A nanobody against a BEACH domain-containing protein

Our target is a BEACH domain-containing protein from Actinomycetes, or possibly one domain of it: MQLITAFDTAFGEFDRLVHEVRDDQWHAATPCADWSVRELVNHLVSEHLWAPHLLGGATLEDVGDRFDGDVLDGDPVLAWERAATASYPAFHREGALRGPVHVTGGEVPAPVYGWQMTADLAVHAWDLARGIEAEVIIPDELARTLHEQAEPEIPADGLPGLFGPPVEVPSSASPQDRLLALLGRRP

Our starting binder is this nanobody: QVQLVESGGGMVQPGGSLRLSCAASGFIIRRFDMSWVRRAPGKGPEWVSYILAVDDALIYADSVKGRFTISRDNAKNTLYLQMNSLKPEDTALYYCARFFLIGRKLYAYWGQGTQVTVSS

Predicted structure:
Amino acid sequence: MQLITAFDTAFGEFDRLVHEVRDDQWHAATPCADWSVRELVNHLVSEHLWAPHLLGGATLEDVGDRFDGDVLDGDPVLAWERAATASYPAFHREGALRGPVHVTGGEVPAPVYGWQMTADLAVHAWDLARGIEAEVIIPDELARTLHEQAEPEIPADGLPGLFGPPVEVPSSASPQDRLLALLGRRP
Amino acid sequence: QVQLVESGGGMVQPGGSLRLSCAASGFIIRRFDMSWVRRAPGKGPEWVSYILAVDDALIYADSVKGRFTISRDNAKNTLYLQMNSLKPEDTALYYCARFFLIGRKLYAYWGQGTQVTVSS
Repeated sequence: MQLITAFDTAFGEFDRLVHEVRDDQWHAATPCADWSVRELVNHLVSEHLWAPHLLGGATLEDVGDRFDGDVLDGDPVLAWERAATASYPAFHREGALRGPVHVTGGEVPAPVYGWQMTADLAVHAWDLARGIEAEVIIPDELARTLHEQAEPEIPADGLPGLFGPPVEVPSSASPQDRLLALLGRRP
Repeated sequence: QVQLVESGGGMVQPGGSLRLSCAASGFIIRRFDMSWVRRAPGKGPEWVSYILAVDDALIYADSVKGRFTISRDNAKNTLYLQMNSLKPEDTALYYCARFFLIGRKLYAYWGQGTQVTVSS
């Protein structure tokens, strides 16, 4: 599966779900134990405020703590729309995926960052959907691709602070359920 | 246990060639994103080349494009860097890395490195 197709698919699904959050759902719990719906959306807004800077070659020091803390203010949907309007074109600019991206611990190729952002969008779209009692669609090819990338790196005990241990699923589980279970979710 | 052992470095004149090898053990190299990274004297690490597990994409820094080729031999569980048309600025300690990105934090396993010196 091509990265930009995968990114667009995950981006569109998360965007759709943000616009489905009702006013009384922002404090609802999500499968992310540390995050309400509002806190989960805040994470994605922060990541997509970072993206144009990182894709433009900025260091972590150049950005500093600008996007730490609450980036939603009083209108989470508007905050998402503004971050999305900056981030989406940044990934689609000519040459966006050619250079390195500065991260904690070094540099990575922009395609590696793009795949991580795609996974972040797709998995948290599921978390958001569970928090607002909506349906999510992670297409089979996208779910298989993300599972294949992550599976070798996920230890049997999970990644403390990020994911719980992988959850067992039946052999008949969908690609979506396998991806989510690998990352400590109960589909 | 994860182990990466680089070899193939040495002294070479400008315009020469070297082939670096990285023998991997404790994991199946085909399943992971792999990289060559170099550290020149007095400088920080510079990522030179990547091979991505998802689609076998080959990615090169602009400074080495057309001169260096990353490859792997899955049967030997070994990563390679073929370096041609070497220049004095290619002088560095070259590391093999298995890397993984979560969010904006890089996790990597490194070898000990192999020295490449390009001088007349």

The site on the target includes strands and a loop from Val103 to Pro109, helical residues such as Glu47, Trp50, Val112, Trp115 and Glu151 to Glu153, and a loop bearing Leu162. The binder meets it with its three variable loops, CDR1, CDR2 and CDR3, and with framework Trp47. Residues are numbered sequentially along each chain, not by an antibody scheme.

Every structure and change in binding here is predicted, not measured. Each mutant carries one replacement in the binder and is compared with the incumbent, the best design so far.

Q: How does binding shift, if at all, with leucine 52 to valine in CDR2?

A: It is predicted to shift downward, so leucine stays. Leu52 rests against the target's Val112, whereas valine, a carbon shorter, finds no lasting contact. The binder's Trp47 and Tyr50 pick up target Pro109 and Val112 respectively, apparently without making up the difference.

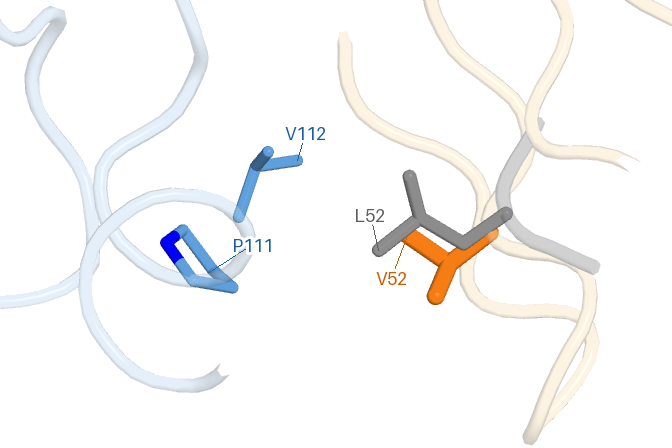
Leucine 52 to valine, with the old side chain in gray, the new one in orange and the target's Pro111 and Val112 in blue. Each close-up shows one of several predicted models, with close polar atoms joined by dashes; the text counts only contacts that most of the models share.

Q: Does isoleucine 102 to leucine, in CDR3, reduce binding?

A: No, it increases predicted binding, and this mutant becomes the incumbent. Both isomers lie against the target's Leu162, while the binder's Leu106 loses touch with target Val108. Those contacts do not explain the gain, though branching farther from the backbone may fit more comfortably here.

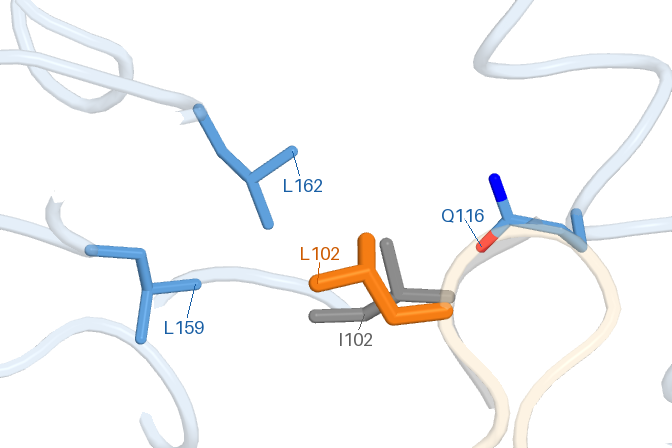
Isoleucine 102 to leucine, with the target's Gln116, Leu159 and Leu162.

Q: Could phenylalanine 32 to histidine, in CDR1, give the binder a tighter hold?

A: Yes, a far tighter modelled hold, and His32 is carried forward with Leu102. Phenylalanine simply leans on the target's Pro152 and Glu153. Histidine keeps the proline contact and forms a hydrogen bond to Glu153. A polar ring probably suits that acidic neighbour better than a hydrocarbon ring does.

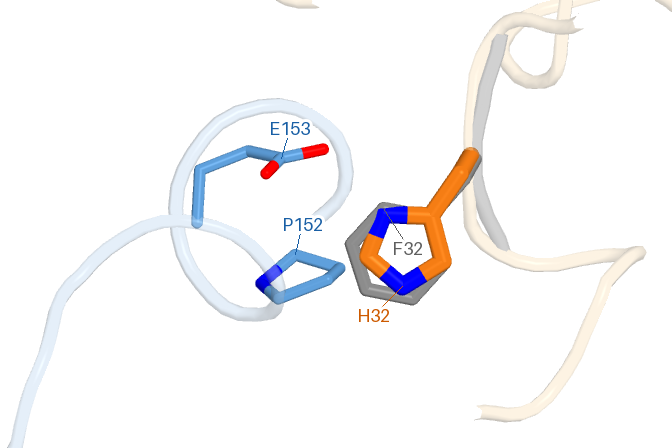
Phenylalanine 32 to histidine, with the target's Pro152 and Glu153.

Q: Judge glycine 103 to histidine, in CDR3: does binding drop?

A: Yes, computed binding drops steeply, and we keep glycine. Gly103 only grazes the target's Gln116, while histidine reaches target His43 and hydrogen-bonds to Asp120. The binder's Trp47 and Tyr50 also gain hydrogen bonds to target Glu107, though its Leu101 loses target Val108. Added contacts evidently guarantee nothing: the loop may need glycine's small size or backbone freedom.

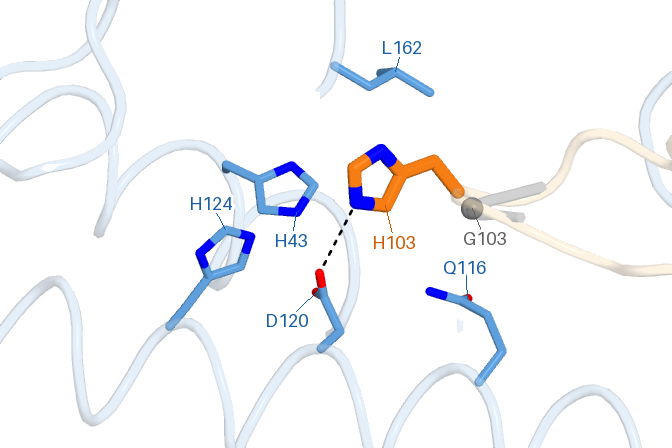
Glycine 103 to histidine, with the target's His43, Gln116 and Asp120.

Q: Does valine 54 to isoleucine, in CDR2, give the target a stronger partner than the incumbent?

A: Yes, a stronger partner by prediction, so Ile54 joins the incumbent. Either residue sits against the target's Trp115 and Gln149. With the partners unchanged, we can only infer that the extra carbon fills the space beside the tryptophan ring more snugly.

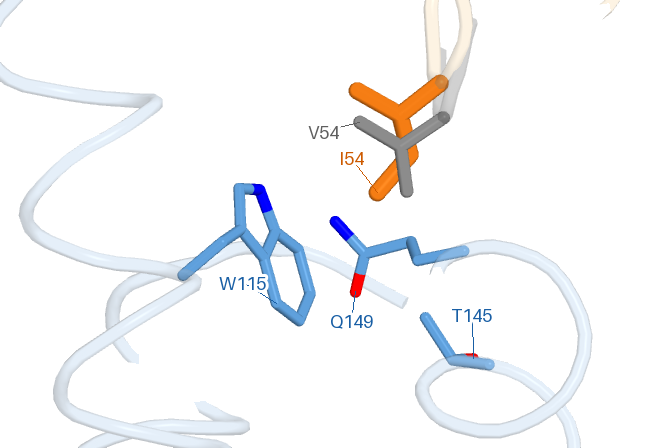
Valine 54 to isoleucine, with the target's Trp115, Thr145 and Gln149.

Q: Which way, if either, does binding shift with arginine 104 to isoleucine in CDR3?

A: It shifts sharply downward in the prediction, and arginine stays. Arg104 forms a salt bridge with the target's Glu47 and lies along its Trp50 and Leu54. Isoleucine preserves the backbone hydrogen bond to target Thr104 but trades the other partners for target Leu60 and Val103. The lost charge and reach probably outweigh this, even with new links from binder Trp47 to target Glu107 and binder Ile54 to target Thr145.

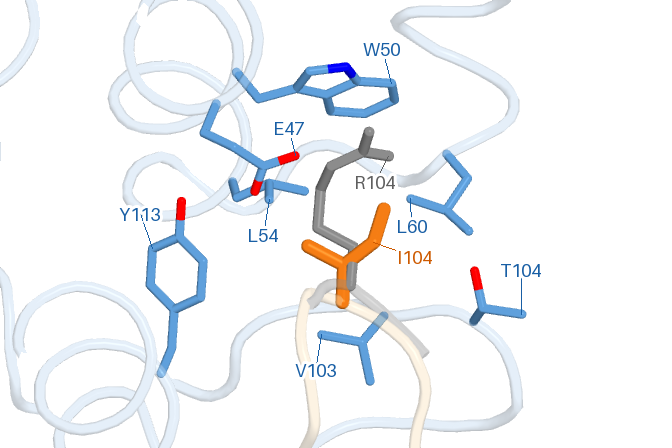
Arginine 104 to isoleucine, with the target's Glu47, Trp50, Leu54, Leu60 and Val103.

Q: Does leucine 52 to valine reduce binding when made in the present incumbent?

A: Yes, it again reduces predicted binding, and leucine remains. This time valine does keep the contact with target Val112, and the binder's Trp47 and Leu106 both gain target Gly106. A vanished contact therefore cannot explain both results. More likely, the longer leucine simply fits this surface better.

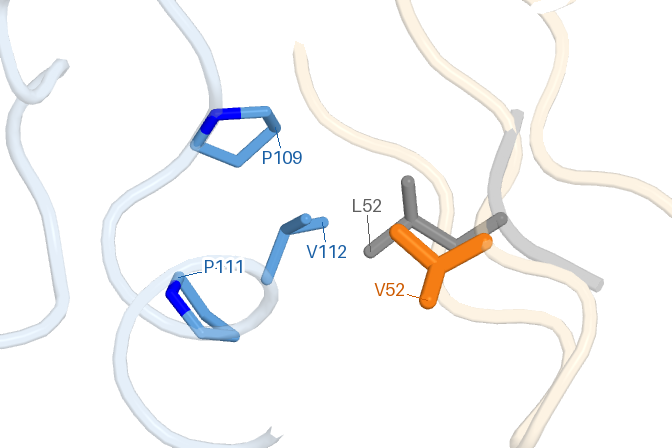
Leucine 52 to valine, with the target's Pro109, Pro111 and Val112.

Q: Could leucine 101 to tyrosine, in CDR3, tighten the hold?

A: No, the expected hold is far looser, and the incumbent stands. Leu101 nestles among the target's Val103, Val108, Val112, Tyr113 and Gln116. Tyrosine cannot be placed reliably, so we have no new contacts to read. Its ring or its hydroxyl might be unwelcome in this largely hydrophobic pocket.

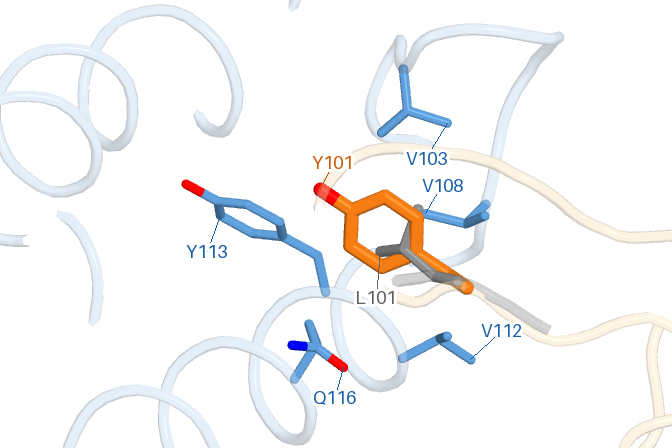
Leucine 101 to tyrosine, with the target's Val103, Val108, Val112, Tyr113 and Gln116.

Q: Judge leucine 101 to phenylalanine: does binding drop?

A: Yes, predicted binding drops heavily, so Leu101 is retained. Phenylalanine's position is just as uncertain. Because it lacks tyrosine's hydroxyl, that group alone cannot account for both losses. The likelier trouble is a large, rigid ring in a space that suits leucine.

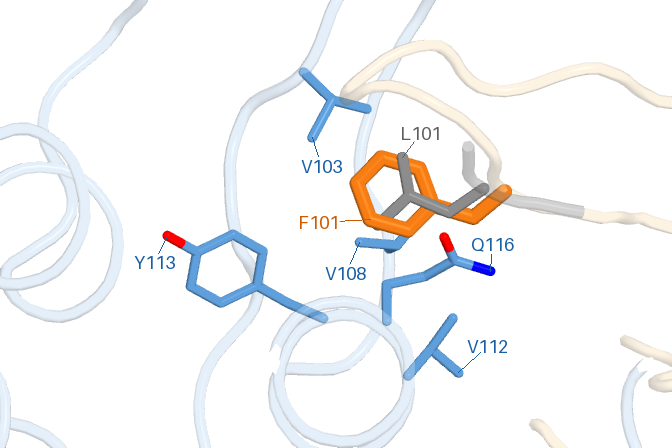
Leucine 101 to phenylalanine, with the target's Val103, Val108, Val112, Tyr113 and Gln116.

Q: Would histidine 32 to serine, in CDR1, give the target a stronger partner?

A: No, a much weaker one as modelled, and histidine stays. Serine only brushes the target's Pro152 and Glu153, giving up both the packing and the hydrogen bond, although the binder's Arg98 gains a hydrogen bond to that proline's backbone. Set beside phenylalanine, this suggests that the position needs polarity and reach together.

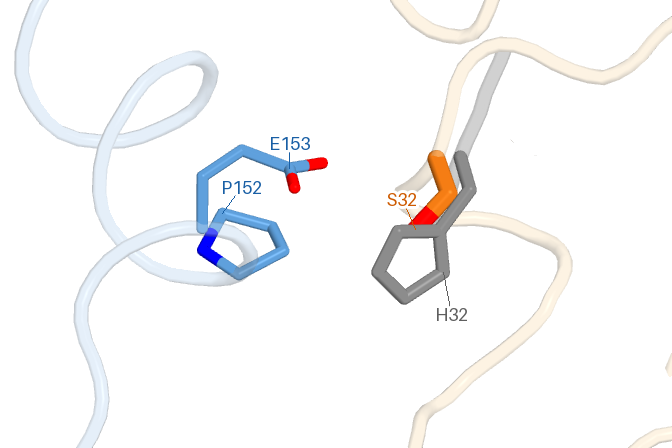
Histidine 32 to serine, with the target's Pro152 and Glu153.

Q: Can you tell how binding shifts, if at all, with arginine 31 to valine in CDR1?

A: Predicted binding hardly shifts, and the incumbent keeps arginine. Valine loses the salt bridge to the target's Glu151 but still touches its Pro152, while binder Trp47 gains target Gly106. This bridge seems to contribute little, as often happens when water competes for the charges.

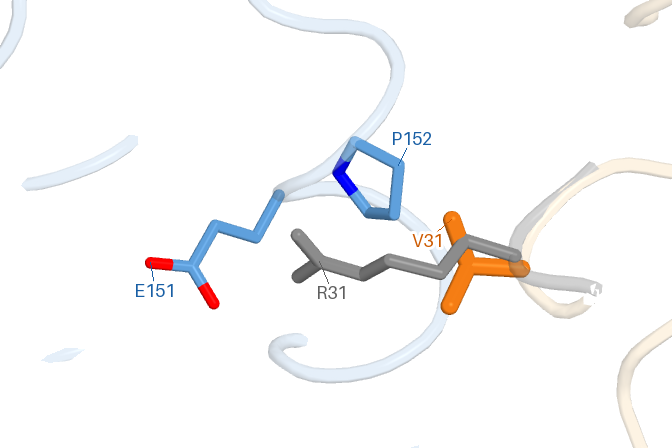
Arginine 31 to valine, with the target's Glu151 and Pro152.

Q: Does isoleucine 59 to methionine, in CDR2, reduce binding?

A: Yes, it reduces computed binding, and we keep isoleucine. Ile59 rests on the target's Pro109. Methionine does too, and extends to the target's Arg98 and Pro111. The wider contact leaves the loss unexplained, although pinning down a flexible chain may cost more than it returns.

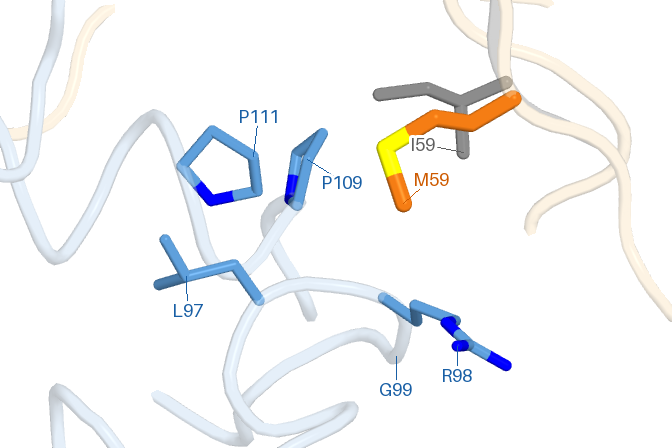
Isoleucine 59 to methionine, with the target's Arg98, Pro109 and Pro111.

Q: Could phenylalanine 99 to valine, in CDR3, give a tighter hold?

A: No, the predicted hold is much looser, so phenylalanine stays. Its ring covers the target's Val108 and Val112, whereas valine leaves both and merely skims target Glu153. The binder's Leu106 regains target Val108, but that appears a poor substitute for the ring's hydrophobic packing.

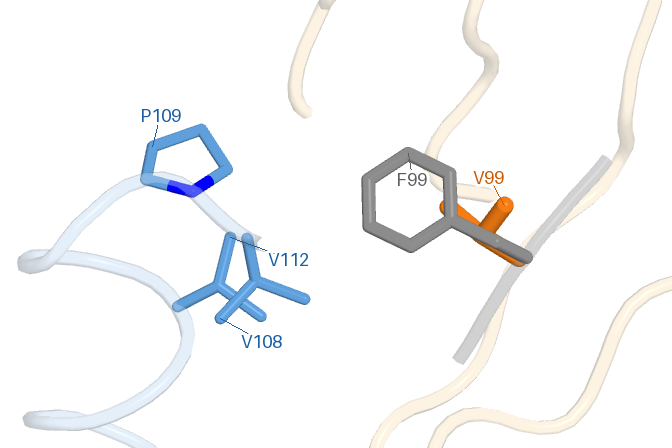
Phenylalanine 99 to valine, with the target's Val108, Pro109 and Val112.

Q: Judge phenylalanine 99 to methionine: does binding drop?

A: Yes, modelled binding drops a long way, leaving the incumbent unchanged. Methionine also misses target Val108 and Val112 and scarcely meets Glu153. The binder's Ile54, Ile59 and Leu106 gain target Thr145, Pro111 and Val108 respectively. Since neither a short nor a long hydrophobic chain stands in for phenylalanine, its broad, flat shape probably matters.

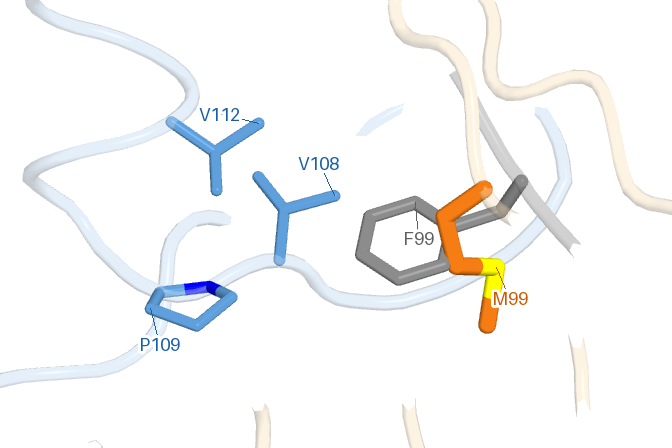
Phenylalanine 99 to methionine, with the target's Val108, Pro109 and Val112.

Q: Does arginine 104 to tryptophan, in CDR3, give the target a stronger partner?

A: No, a far weaker one by prediction, and arginine is kept. Tryptophan retains the backbone hydrogen bond to target Thr104 and touches the target's Glu47, Tyr113, Gln116, Met117 and Asp120, but the salt bridge and the contacts with Trp50 and Leu54 are gone. Binder Leu102 also swaps target Leu162 for Leu159, and binder Trp47 loses target Glu107. As with isoleucine, the likely cause is the missing long, positively charged side chain.

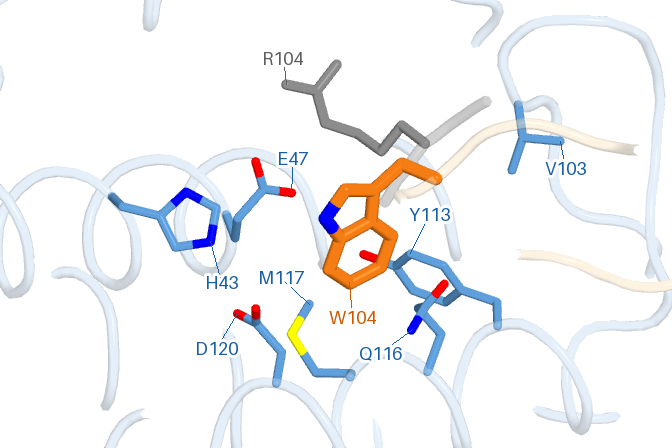
Arginine 104 to tryptophan, with the target's Glu47, Tyr113, Gln116, Met117 and Asp120.

The best design overall combines isoleucine 102 to leucine, phenylalanine 32 to histidine and valine 54 to isoleucine. It is predicted to bind far better than the start, and its interface is modelled with confidence.

Its sequence is: QVQLVESGGGMVQPGGSLRLSCAASGFIIRRHDMSWVRRAPGKGPEWVSYILAIDDALIYADSVKGRFTISRDNAKNTLYLQMNSLKPEDTALYYCARFFLLGRKLYAYWGQGTQVTVSS

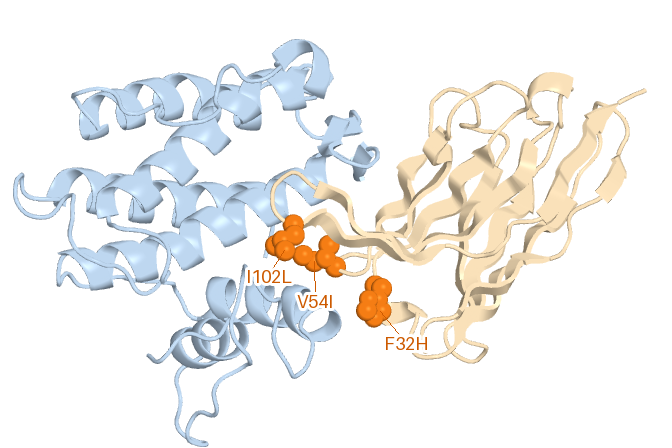
The whole final complex, with the target in pale blue, the binder in pale orange and the side chains that differ from the start as orange spheres.

So what does this target want? In the binder's CDR3, the predictions favor an aromatic Phe99 over target Val108 and Val112, Leu101 in the neighbouring pocket, Leu102 against target Leu162, and glycine at 103. They favor Arg104, which joins a salt bridge to target Glu47 with packing along Trp50 and Leu54. In CDR1 they favor His32, a polar ring that reaches target Glu153, while position 31 accepts valine about as well as arginine. In CDR2 they favor the branched hydrophobic residues Leu52, Ile54 and Ile59.

They argue against aromatic rings at binder position 101, a bulky residue at 103, uncharged replacements at 104 and removal of the ring at 32 or 99, and less strongly against shortening 52 or putting a flexible chain at 59. Throughout, they favor a side chain whose shape and chemistry match its patch over one that merely touches more of the target.